Antibody Fv variants against a Devosia head-tail adaptor protein

The target is a head-tail adaptor protein from Devosia. The site spans strands, loops and a short helical stretch, and carries both acidic and basic side chains.

Target sequence: MAESFRRAGGLRERLHFQQRGDGDDGMGGPGMPGAGEFETVFTAAAGMKPRTGGEGVDAARLGGTQPFVVTVRNTTNTREITVAWQLVDARNEARIFAVVSPPADPDGKNQWLEFLATEGAPS

Starting Fv: VH: QVQLVQSGAEVKKPGASVKVSCKASGYSLKQPKIEWVRQAPRQGLEWMGEIRTVNGKVRLNQKFKDRVTMTRDTSTSTVYMELSSLRSEDTAVYYCARDDASQKMGYWGQGTLVTVSS VL: DIVMTQTPLSLSVTPGQPASISCRSSQSLLFSDNFNELYWYLHKPGQPPQLLIYELSNRASGVPDRFSGSGSGTDFTLKISRVEAEDVGVYYCMQDFQTTPTFGGGTKVEIK

Predicted structure:
Amino acid sequence: MAESFRRAGGLRERLHFQQRGDGDDGMGGPGMPGAGEFETVFTAAAGMKPRTGGEGVDAARLGGTQPFVVTVRNTTNTREITVAWQLVDARNEARIFAVVSPPADPDGKNQWLEFLATEGAPS
Amino acid sequence: QVQLVQSGAEVKKPGASVKVSCKASGYSLKQPKIEWVRQAPRQGLEWMGEIRTVNGKVRLNQKFKDRVTMTRDTSTSTVYMELSSLRSEDTAVYYCARDDASQKMGYWGQGTLVTVSS
Amino acid sequence: DIVMTQTPLSLSVTPGQPASISCRSSQSLLFSDNFNELYWYLHKPGQPPQLLIYELSNRASGVPDRFSGSGSGTDFTLKISRVEAEDVGVYYCMQDFQTTPTFGGGTKVEIK
């Protein structure tokens, strides 16, 4: 419970929140949704806490992925995040995170959204 | 550098519709969000709504939800705002704008005067 | 919708003198980490609006350091330490807190 609730103390990370754009069909028409490259939708401050312990978390870390609980302010931008999105650390763009759960309001007070993301390349 | 270029001034009669365009130019053709703000004569600024160019998702000020349509054409980096059932009080300058990173509405188009008169 | 109330409605300022504009919101714009979604714009005659201050107190690119923003929660202030002729126009606060963005009614600044 204490770990799922965040108060003041700062969102220390700055992340680019990205969605795939339309692909190019080569014919001048609209592209296919989700077929394009990741494009930044907005950039926002975030808190990131590595998940540790538990059976699934230990297995993921041995497999080369690192799960995080991500916390952002509840805004009209952050309400749009879905599992099809990815995050990029604005200060180190080699750090890329896949969103793996939809955002949820952890305390019902319309202040924060929390979701899960994983860092790690399959290759 | 990002520039937003809007279509030219229009004169309309009450009950007609107007469609204003906003074309993004510069190094990036992928605009994250275009917002629309209007100002009637001797009045303040009023936010009308926004469209995300990446996916076409629209969010509207409830005041306008029944009369405003926003669309995009990603191939030309252009968005459109259409206001229907025009009234004389819709006479205004209509602006498109976009963010500059955290700088909310840091870039503005030149404005489009729409005059509604009988 | 959040109502933004600006005072005064107009200011006549001698060049080189300070000016202060107040903006009050009908509800708190404050997140629990002390972040405020408050913005200031200047609308000069014959030009589109321009951003002056974003996220309460940060000056936008190219804005002189004579402009400063402050406040918290529901009460906000834009200060101009020394008004210059190019500062003439209408100043608007704007909130972007969670719902529909809304502007204040504007404050006209003139040189006397």
């Amino acid at each position: 419970m204490a770990e799922s609730f965040r108060r003041a103390g700062g969102l220390r990370e700055r992340l680019h929140f990205q969605q795939r754009g339309d692909g190019d069909d080569g014919m001048g028409g609209p592209g296919m949704p989700g077929a394009g490259e990741f494009e930044t939708v907005f950039t926002a401050a975030a808190g990131m806490k590595p998940r540790t312990g538990g059976e699934g978390v230990d297995a993921a870390r041995l497999g080369g992925t690192q799960p995080f609980v991500v916390t952002v302010r509840n805004t009209t931008n952050t309400r749009e995040i879905t599992v099809a999105w990815q995050l990029v650390d604005a200060r180190n763009e080699a750090r890329i995170f896949a969103v793996v759960s939809p955002p949820a309001d952890p305390d019902g007070k319309n202040q924060w959204l929390e979701f899960l993301a994983t860092e790690g390349a399959p290759s | 550098q990002v520039q937003l270029v809007q279509s030219g001034a229009e004169v309309k009669k009450p009950g007609a519709s107007v469609k204003v365009s906003c074309k993004a130019s510069g190094y990036s053709l992928k605009q994250p969000k275009i917002e629309w703000v209007r100002q009637a004569p001797r009045q303040g600024l009023e936010w009308m709504g926004e469209i995300r160019t990446v996916n076409g998702k629209v969010r509207l000020n409830q005041k306008f939800k029944d009369r405003v349509t926003m669309t995009r054409d990603t191939s030309t980096s252009t968005v459109y705002m259409e206001l229907s059932s025009l009234r004389s009080e819709d006479t205004a300058v209509y602006y498109c704008a976009r963010d500059d990173a955290s700088q909310k509405m840091g870039y503005w188009g030149q404005g489009t005067l729409v005059t509604v008169s009988s | 919708d959040i109502v933004m109330t600006q005072t005064p409605l107009s200011l006549s300022v001698t060049p080189g003198q300070p000016a202060s504009i107040s903006c009050r919101s009908s509800q708190s714009l404050l997140f629990s980490d002390n972040f405020n979604e408050l913005y200031w714009y200047l609308h000069k005659p014959g030009q589109p609006p321009q951003l002056l201050i974003y996220e309460l107190s940060n000056r936008a690119s190219g804005v002189p350091d004579r402009f400063s923003g402050s406040g918290s929660g529901t009460d906000f202030t834009l200060k101009i330490s020394r008004v210059e002729a190019e500062d003439v126009g209408v100043y608007y606060c704007m909130q972007d807190f969670q719902t529909t963005p809304t502007f204040g009614g504007g404050t006209k600044v003139e040189i006397k």

All structures and binding outcomes here come from computation, and none from experiment. Residues are numbered sequentially along each chain, not by an antibody scheme.

In the starting model, the heavy chain faces target Arg14, Glu39, Val41 and Glu80, while the light chain lies against target Arg73, Asn110, Gln111 and Trp112. Each variant is made from, and compared with, the best design so far.

Variant 1. The mutations are heavy-chain Arg52Lys + light-chain Leu30Phe. Arg52, in CDR-H2, rests on target Val41, hydrogen-bonds to Asn77 and forms a salt bridge with Glu80; Leu30, in CDR-L1, grazes target Gln111. The modelled interaction gets much weaker, and no reliable pose emerges. Lysine keeps the charge but may lack the reach and hydrogen-bonding capacity of arginine, although the phenylalanine could also be responsible.

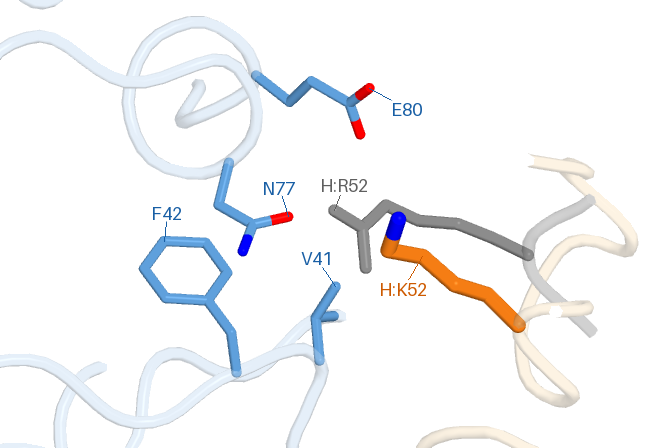
Heavy-chain Arg52Lys is shown with the old side chain gray, the new one orange, and target Val41, Phe42, Asn77 and Glu80 blue. The close-ups each come from a single predicted structure, whose polar contacts are dashed; some don't hold up in repeat predictions, and the text doesn't count them.

Variant 2. Heavy-chain Pro32Gly joins light-chain Leu30Thr + Ser32Gly + Gln98Glu. Pro32 touches target Val41, Leu30 grazes target Gln111, and Ser32 hydrogen-bonds to target Gln111 and Trp112. Gln98, in CDR-L3, hydrogen-bonds to target Asn74, Arg79 and Asn110. The predicted effect is strongly negative, with the Fv's placement uncertain. Glutamate cannot donate hydrogen bonds to backbone carbonyls as glutamine can, and the glycines may loosen their loops.

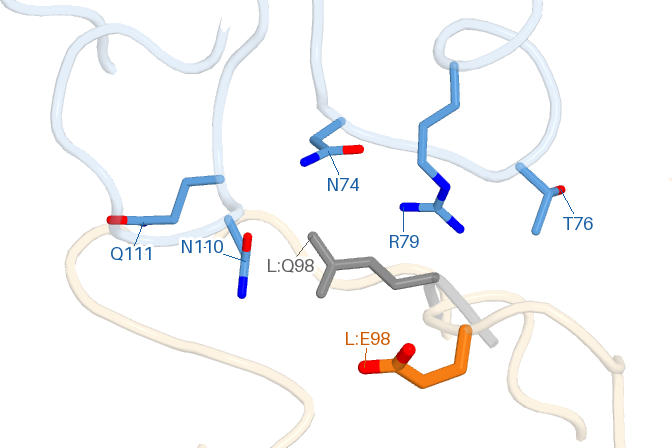
Light-chain Gln98Glu appears with target Asn74, Arg79 and Asn110.

Variant 3. This combines heavy-chain Pro32Tyr + Arg52Leu + Ser102Leu with light-chain Ser32Asn. Pro32 and Arg52 share target Val41, Ser102 in CDR-H3 hydrogen-bonds to target Arg14, and Ser32 bonds to target Trp112. The set is predicted to impair binding severely. No dependable structure results, but the leucines cannot replace the polar contacts of the side chains they displace, a plausible cost.

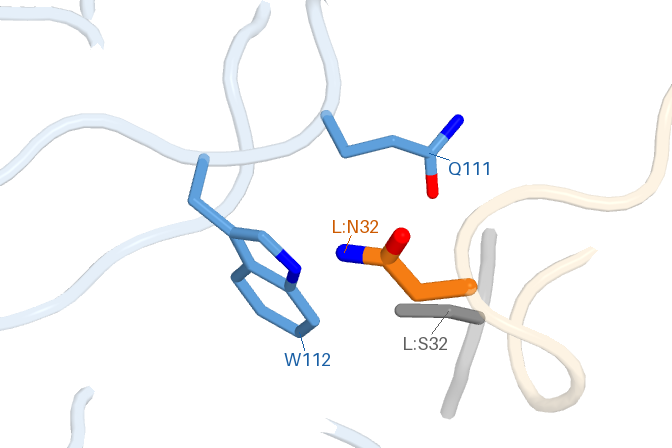
Light-chain Ser32Asn is laid onto the earlier design's pose beside target Gln111 and Trp112.

Variant 4. Heavy-chain Pro32Gly accompanies light-chain Ser32Gly + Asp96Ala + Gln98Glu. Asp96 has no lasting target contact, while the others make the contacts described for variant 2. The modelled interaction becomes far weaker and the pose is unresolved. The three mutations shared with variant 2 are a likely cause, though none is isolated.

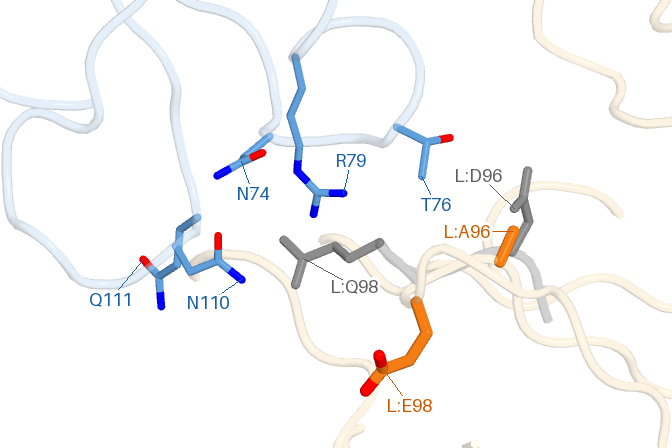
Light-chain Gln98Glu + Asp96Ala are drawn with target Asn74, Arg79 and Asn110.

Variant 5. The mutations are heavy-chain Lys30His + Pro32Asn + Asn55His and light-chain Asp33Tyr. The heavy-chain residues touch target Glu39, Val41 and Gln19, respectively; Asp33 forms a salt bridge with target Arg73 and lies against Trp112. A large negative effect is predicted, without a trustworthy pose. Replacing a small, charge-paired aspartate with a bulky neutral ring may contribute.

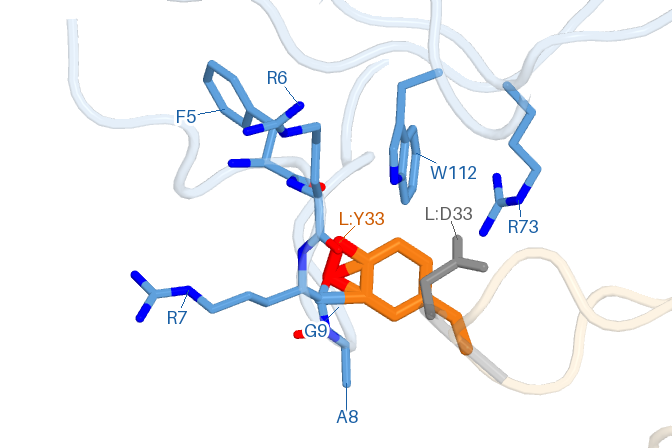
Light-chain Asp33Tyr is shown with target Arg6, Arg7, Arg73 and Trp112.

Variant 6. The mutations are heavy-chain Gln31Lys + light-chain Phe35His. Gln31, in CDR-H1, has no stable partner on the target, and Phe35, in CDR-L1, lies against target Arg73. The modelled interaction gets stronger, and both mutations are carried forward. Lys31 now rests against target Glu39 and forms a salt bridge with it, while His35 keeps the Arg73 contact. Light-chain Phe31 gains contact with target Asn74, and heavy-chain Pro32 leaves target Val41. The new charge pair is a likely source of the gain, but the histidine's share cannot be separated.

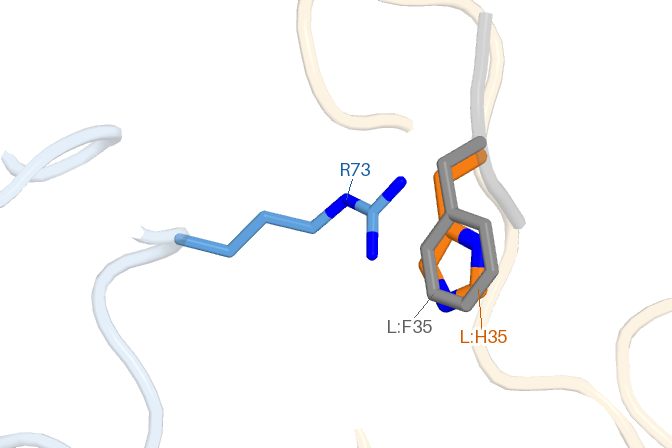
Light-chain Phe35His appears beside target Arg73.

Variant 7. Heavy-chain Lys31Thr + Arg59Ile are combined with light-chain Leu30Phe + Asp33Leu. Lys31 pairs with target Glu39, Arg59 touches target Thr76 and Leu30 grazes target Gln111. Asp33 pairs with target Arg73 and also contacts Arg6, Arg7 and Trp112. These changes are predicted to impair binding greatly, leaving no reliable pose. Removing a salt-bridging side chain from each chain probably contributes.

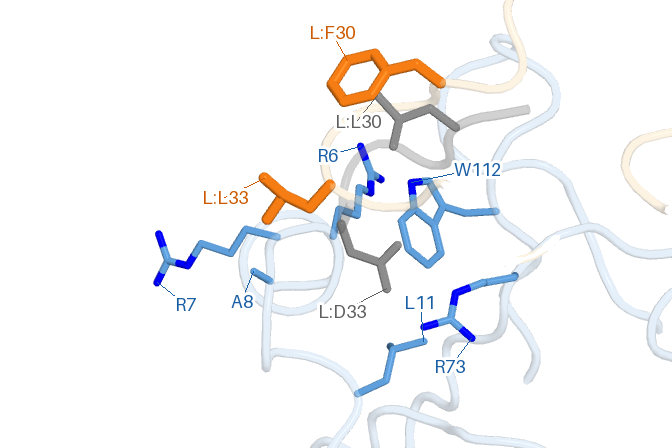
Light-chain Asp33Leu + Leu30Phe are laid onto the earlier design's pose with target Arg6, Arg7, Arg73 and Trp112.

Variant 8. Heavy-chain Arg52Asn joins light-chain Leu30Thr + Asn36Ser + Gln98Glu. Arg52 holds target Val41, Asn77 and Glu80, and Gln98 holds target Asn74, Arg79 and Asn110; Leu30 and Asn36 make little or no contact. The modelled interaction weakens sharply. Asn52 and Glu98 only brush the target, and Thr30 and Ser36 make no steady contact. Heavy-chain Lys31 also loses target Glu39. New hydrogen bonds, from heavy-chain Lys33 to target Asn77 and light-chain His35 to target Arg73, apparently cannot offset the lost polar networks.

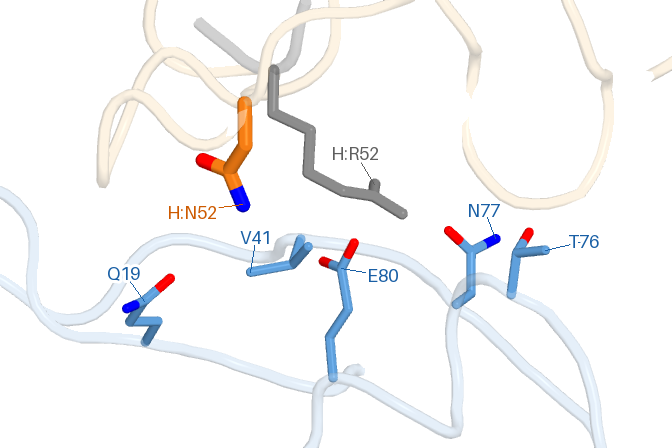
Heavy-chain Arg52Asn is drawn with target Gln19, Val41, Asn77 and Glu80.

Variant 9. This carries heavy-chain Lys31Arg and light-chain His35Tyr + Asn36Pro + Asp96Asn. Lys31 pairs with target Glu39 and His35 lies on target Arg73; the other two lack steady contacts. The predicted effect is negative and large, and no clear pose is available to explain it. Proline may distort CDR-L1, or the larger residues at positions 31 and 35 may fit poorly.

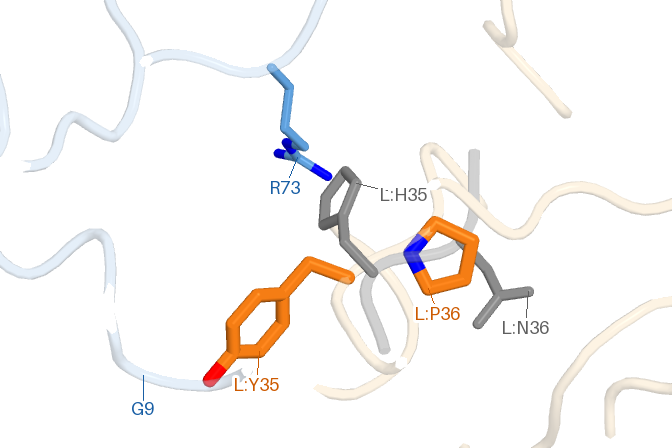
Light-chain His35Tyr + Asn36Pro appear with target Gly9 and Arg73.

Variant 10. Heavy-chain Lys30Thr + Ala101Leu + Ser102Glu accompany light-chain Ser32Glu. Lys30 and Ala101 have no persistent contacts at this stage. Ser102 hydrogen-bonds to target Arg14, and Ser32 to target Arg6, Gln111 and Trp112. The combination is predicted to improve binding and becomes the best design so far. Glu102 forms a salt bridge with target Arg14 and lies against Thr43, Thr30 meets target Thr40, and Leu101 makes only glancing contact. Glu32 keeps the bonds to target Gln111 and Trp112 and packs against both, despite the nearby like charge of target Asp107. Heavy-chain Lys31 gains a backbone bond to target Thr40, while heavy-chain Glu50 now lies near target Glu80. Charge pairing and added packing plausibly outweigh these repulsions, though no single mutation can be credited.

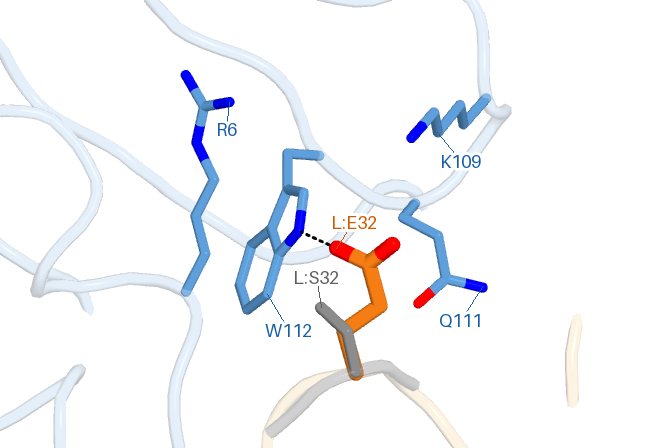
Light-chain Ser32Glu is shown with target Arg6, Lys109, Gln111 and Trp112.

Variant 11. The mutations are heavy-chain Lys31Ser + Val54Leu + Lys57Gln and light-chain Thr99His. Lys31 contacts target Glu39 and Thr40, Val54 sits on target Gln19, Glu39 and Val41, and the other two are peripheral. The modelled interaction gets weaker. Ser31 keeps the backbone bond but loses target Glu39, Leu54 trades target Val41 for Gly21, and Gln57 and His99 stay peripheral. Losing a long, positive side chain beside Glu39 may matter, as may the shifted packing.

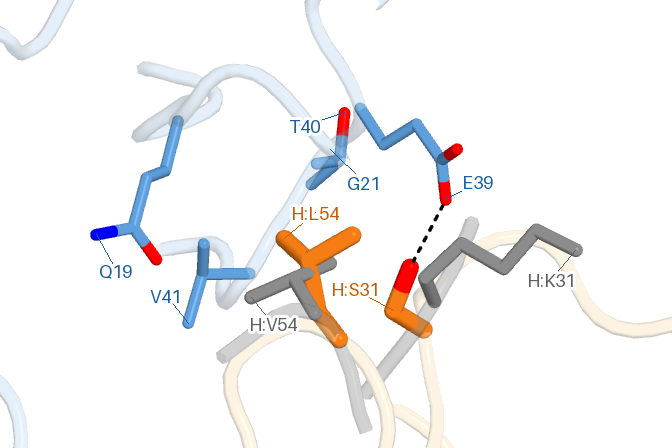
Heavy-chain Val54Leu + Lys31Ser are drawn with target Gln19, Gly21, Glu39, Thr40 and Val41.

Variant 12. Heavy-chain Ile34Met + Met105Gly alter CDR-H1 and CDR-H3 residues with no steady target contact. The predicted effect is negative. Neither new residue engages the target, and small packing shifts around target Gln19 and Val41 do not explain the result. Glycine may remove internal support for CDR-H3.

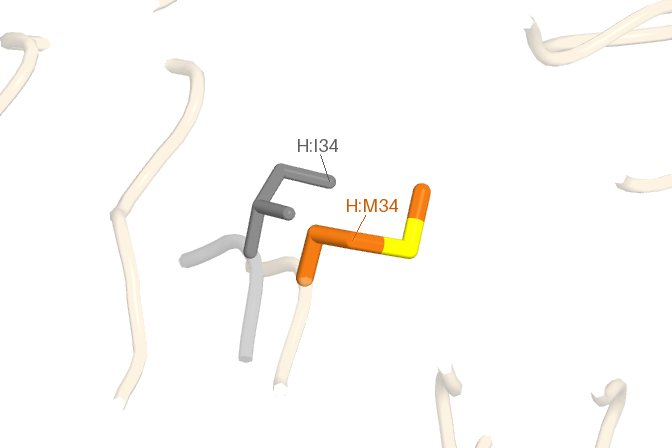
Heavy-chain Ile34Met is shown with no target residue close enough to draw.

Variant 13. This pairs heavy-chain Arg52Asn + light-chain Pro101Phe. Arg52 bonds to target Val41, Asn77 and Glu80, whereas Pro101, in CDR-L3, has no stable contact. The pair is predicted to impair binding heavily. Asn52 bonds to target Gln19 instead, Phe101 skims target Thr76, and light-chain Gln98 loses its bond to target Asn74. The bulky ring may disturb CDR-L3, compounding the loss of arginine.

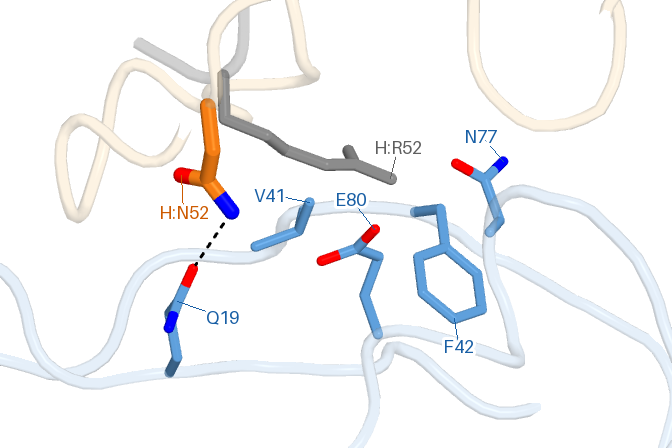
Heavy-chain Arg52Asn appears with target Gln19, Val41, Asn77 and Glu80.

Variant 14. The mutations are heavy-chain Arg52Asn + light-chain Phe97Tyr. Arg52 starts with the same partners, and Phe97 lightly touches target Gln111. The modelled interaction is weaker. Asn52 again bonds to target Gln19, Tyr97 hydrogen-bonds to target Gln111, and heavy-chain Lys33 pairs with target Glu80. The last two contacts may explain why the loss is smaller than in the other Arg52Asn variants.

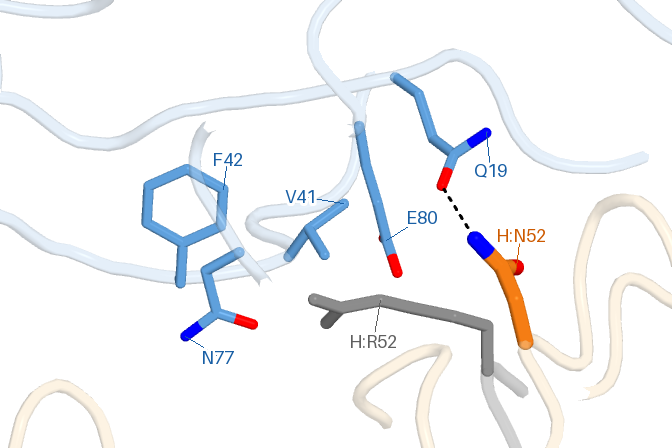
Heavy-chain Arg52Asn is shown among target Gln19, Val41, Phe42, Asn77 and Glu80.

Variant 15. Heavy-chain Ile34Met + Val58Thr change two residues without lasting target contacts. The predicted effect is about neutral, and neither mutation is kept. Both new side chains also stay off the target. Met34 thus seems tolerated, pointing to Met105Gly as the likelier cost in variant 12.

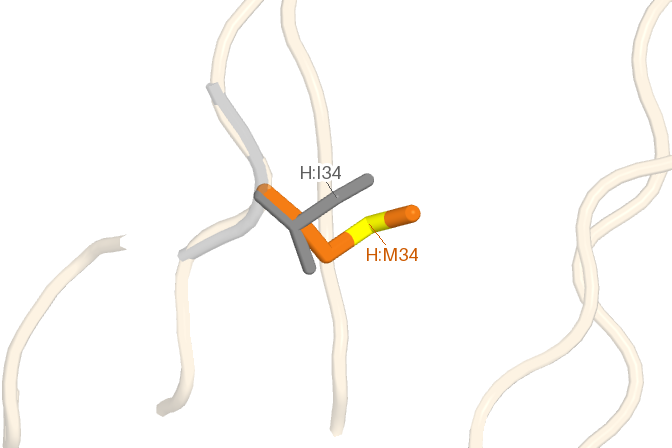
Heavy-chain Ile34Met appears with no target residue within drawing range.

Variant 16. Heavy-chain Val54Asp + Lys57Gln join light-chain Phe31Ile + Thr99Asn. Val54 sits on target Gln19, Glu39 and Val41, and Phe31 on target Arg73 and Asn74; Lys57 and Thr99 make only marginal contact. The modelled interaction gets much weaker, with no dependable pose. Aspartate may be repelled by target Glu39, and isoleucine lacks the flat ring that probably suits target Arg73.

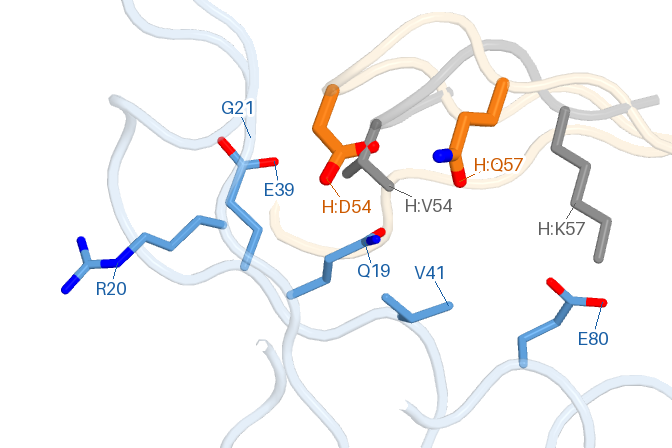
Heavy-chain Val54Asp + Lys57Gln are drawn with target Gln19, Glu39, Val41 and Glu80.

The best design overall is variant 10, which is predicted to bind far better than the starting Fv. It carries heavy-chain Lys30Thr + Gln31Lys + Ala101Leu + Ser102Glu and light-chain Ser32Glu + Phe35His.

Final Fv: VH: QVQLVQSGAEVKKPGASVKVSCKASGYSLTKPKIEWVRQAPRQGLEWMGEIRTVNGKVRLNQKFKDRVTMTRDTSTSTVYMELSSLRSEDTAVYYCARDDLEQKMGYWGQGTLVTVSS VL: DIVMTQTPLSLSVTPGQPASISCRSSQSLLFEDNHNELYWYLHKPGQPPQLLIYELSNRASGVPDRFSGSGSGTDFTLKISRVEAEDVGVYYCMQDFQTTPTFGGGTKVEIK

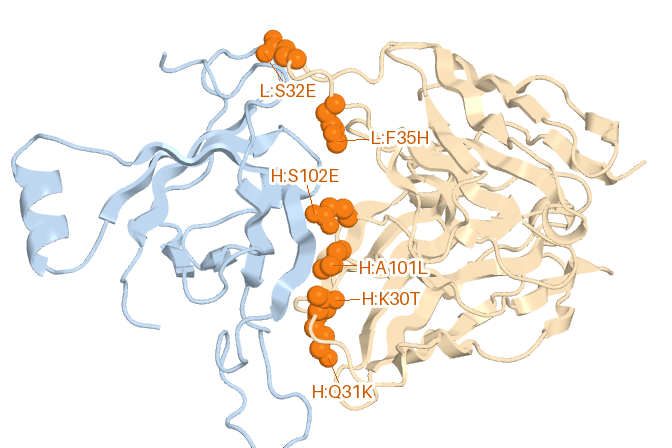
The final complex is shown with the target pale blue, the binder pale orange and the side chains that differ from the start as orange spheres.

The predictions favor a binder that matches this target's charges patch by patch, although every preference is inferred from grouped mutations. On the heavy chain, they favor Arg52 against target Asn77 and Glu80, Lys31 beside target Glu39, Glu102 against target Arg14, and a compact nonpolar Val54 over target Val41. On the light chain, they favor Asp33 and the rings of Phe31 and His35 around target Arg73, a hydrogen-bonding Glu32 along target Gln111 and Trp112, and the Gln98 amide facing the backbone of target Asn74 and Asn110. They disfavor shortening heavy-chain Arg52, removing the charge of light-chain Asp33, placing an acid at heavy-chain 54 or light-chain 98, and introducing glycine or proline at the loop positions tried.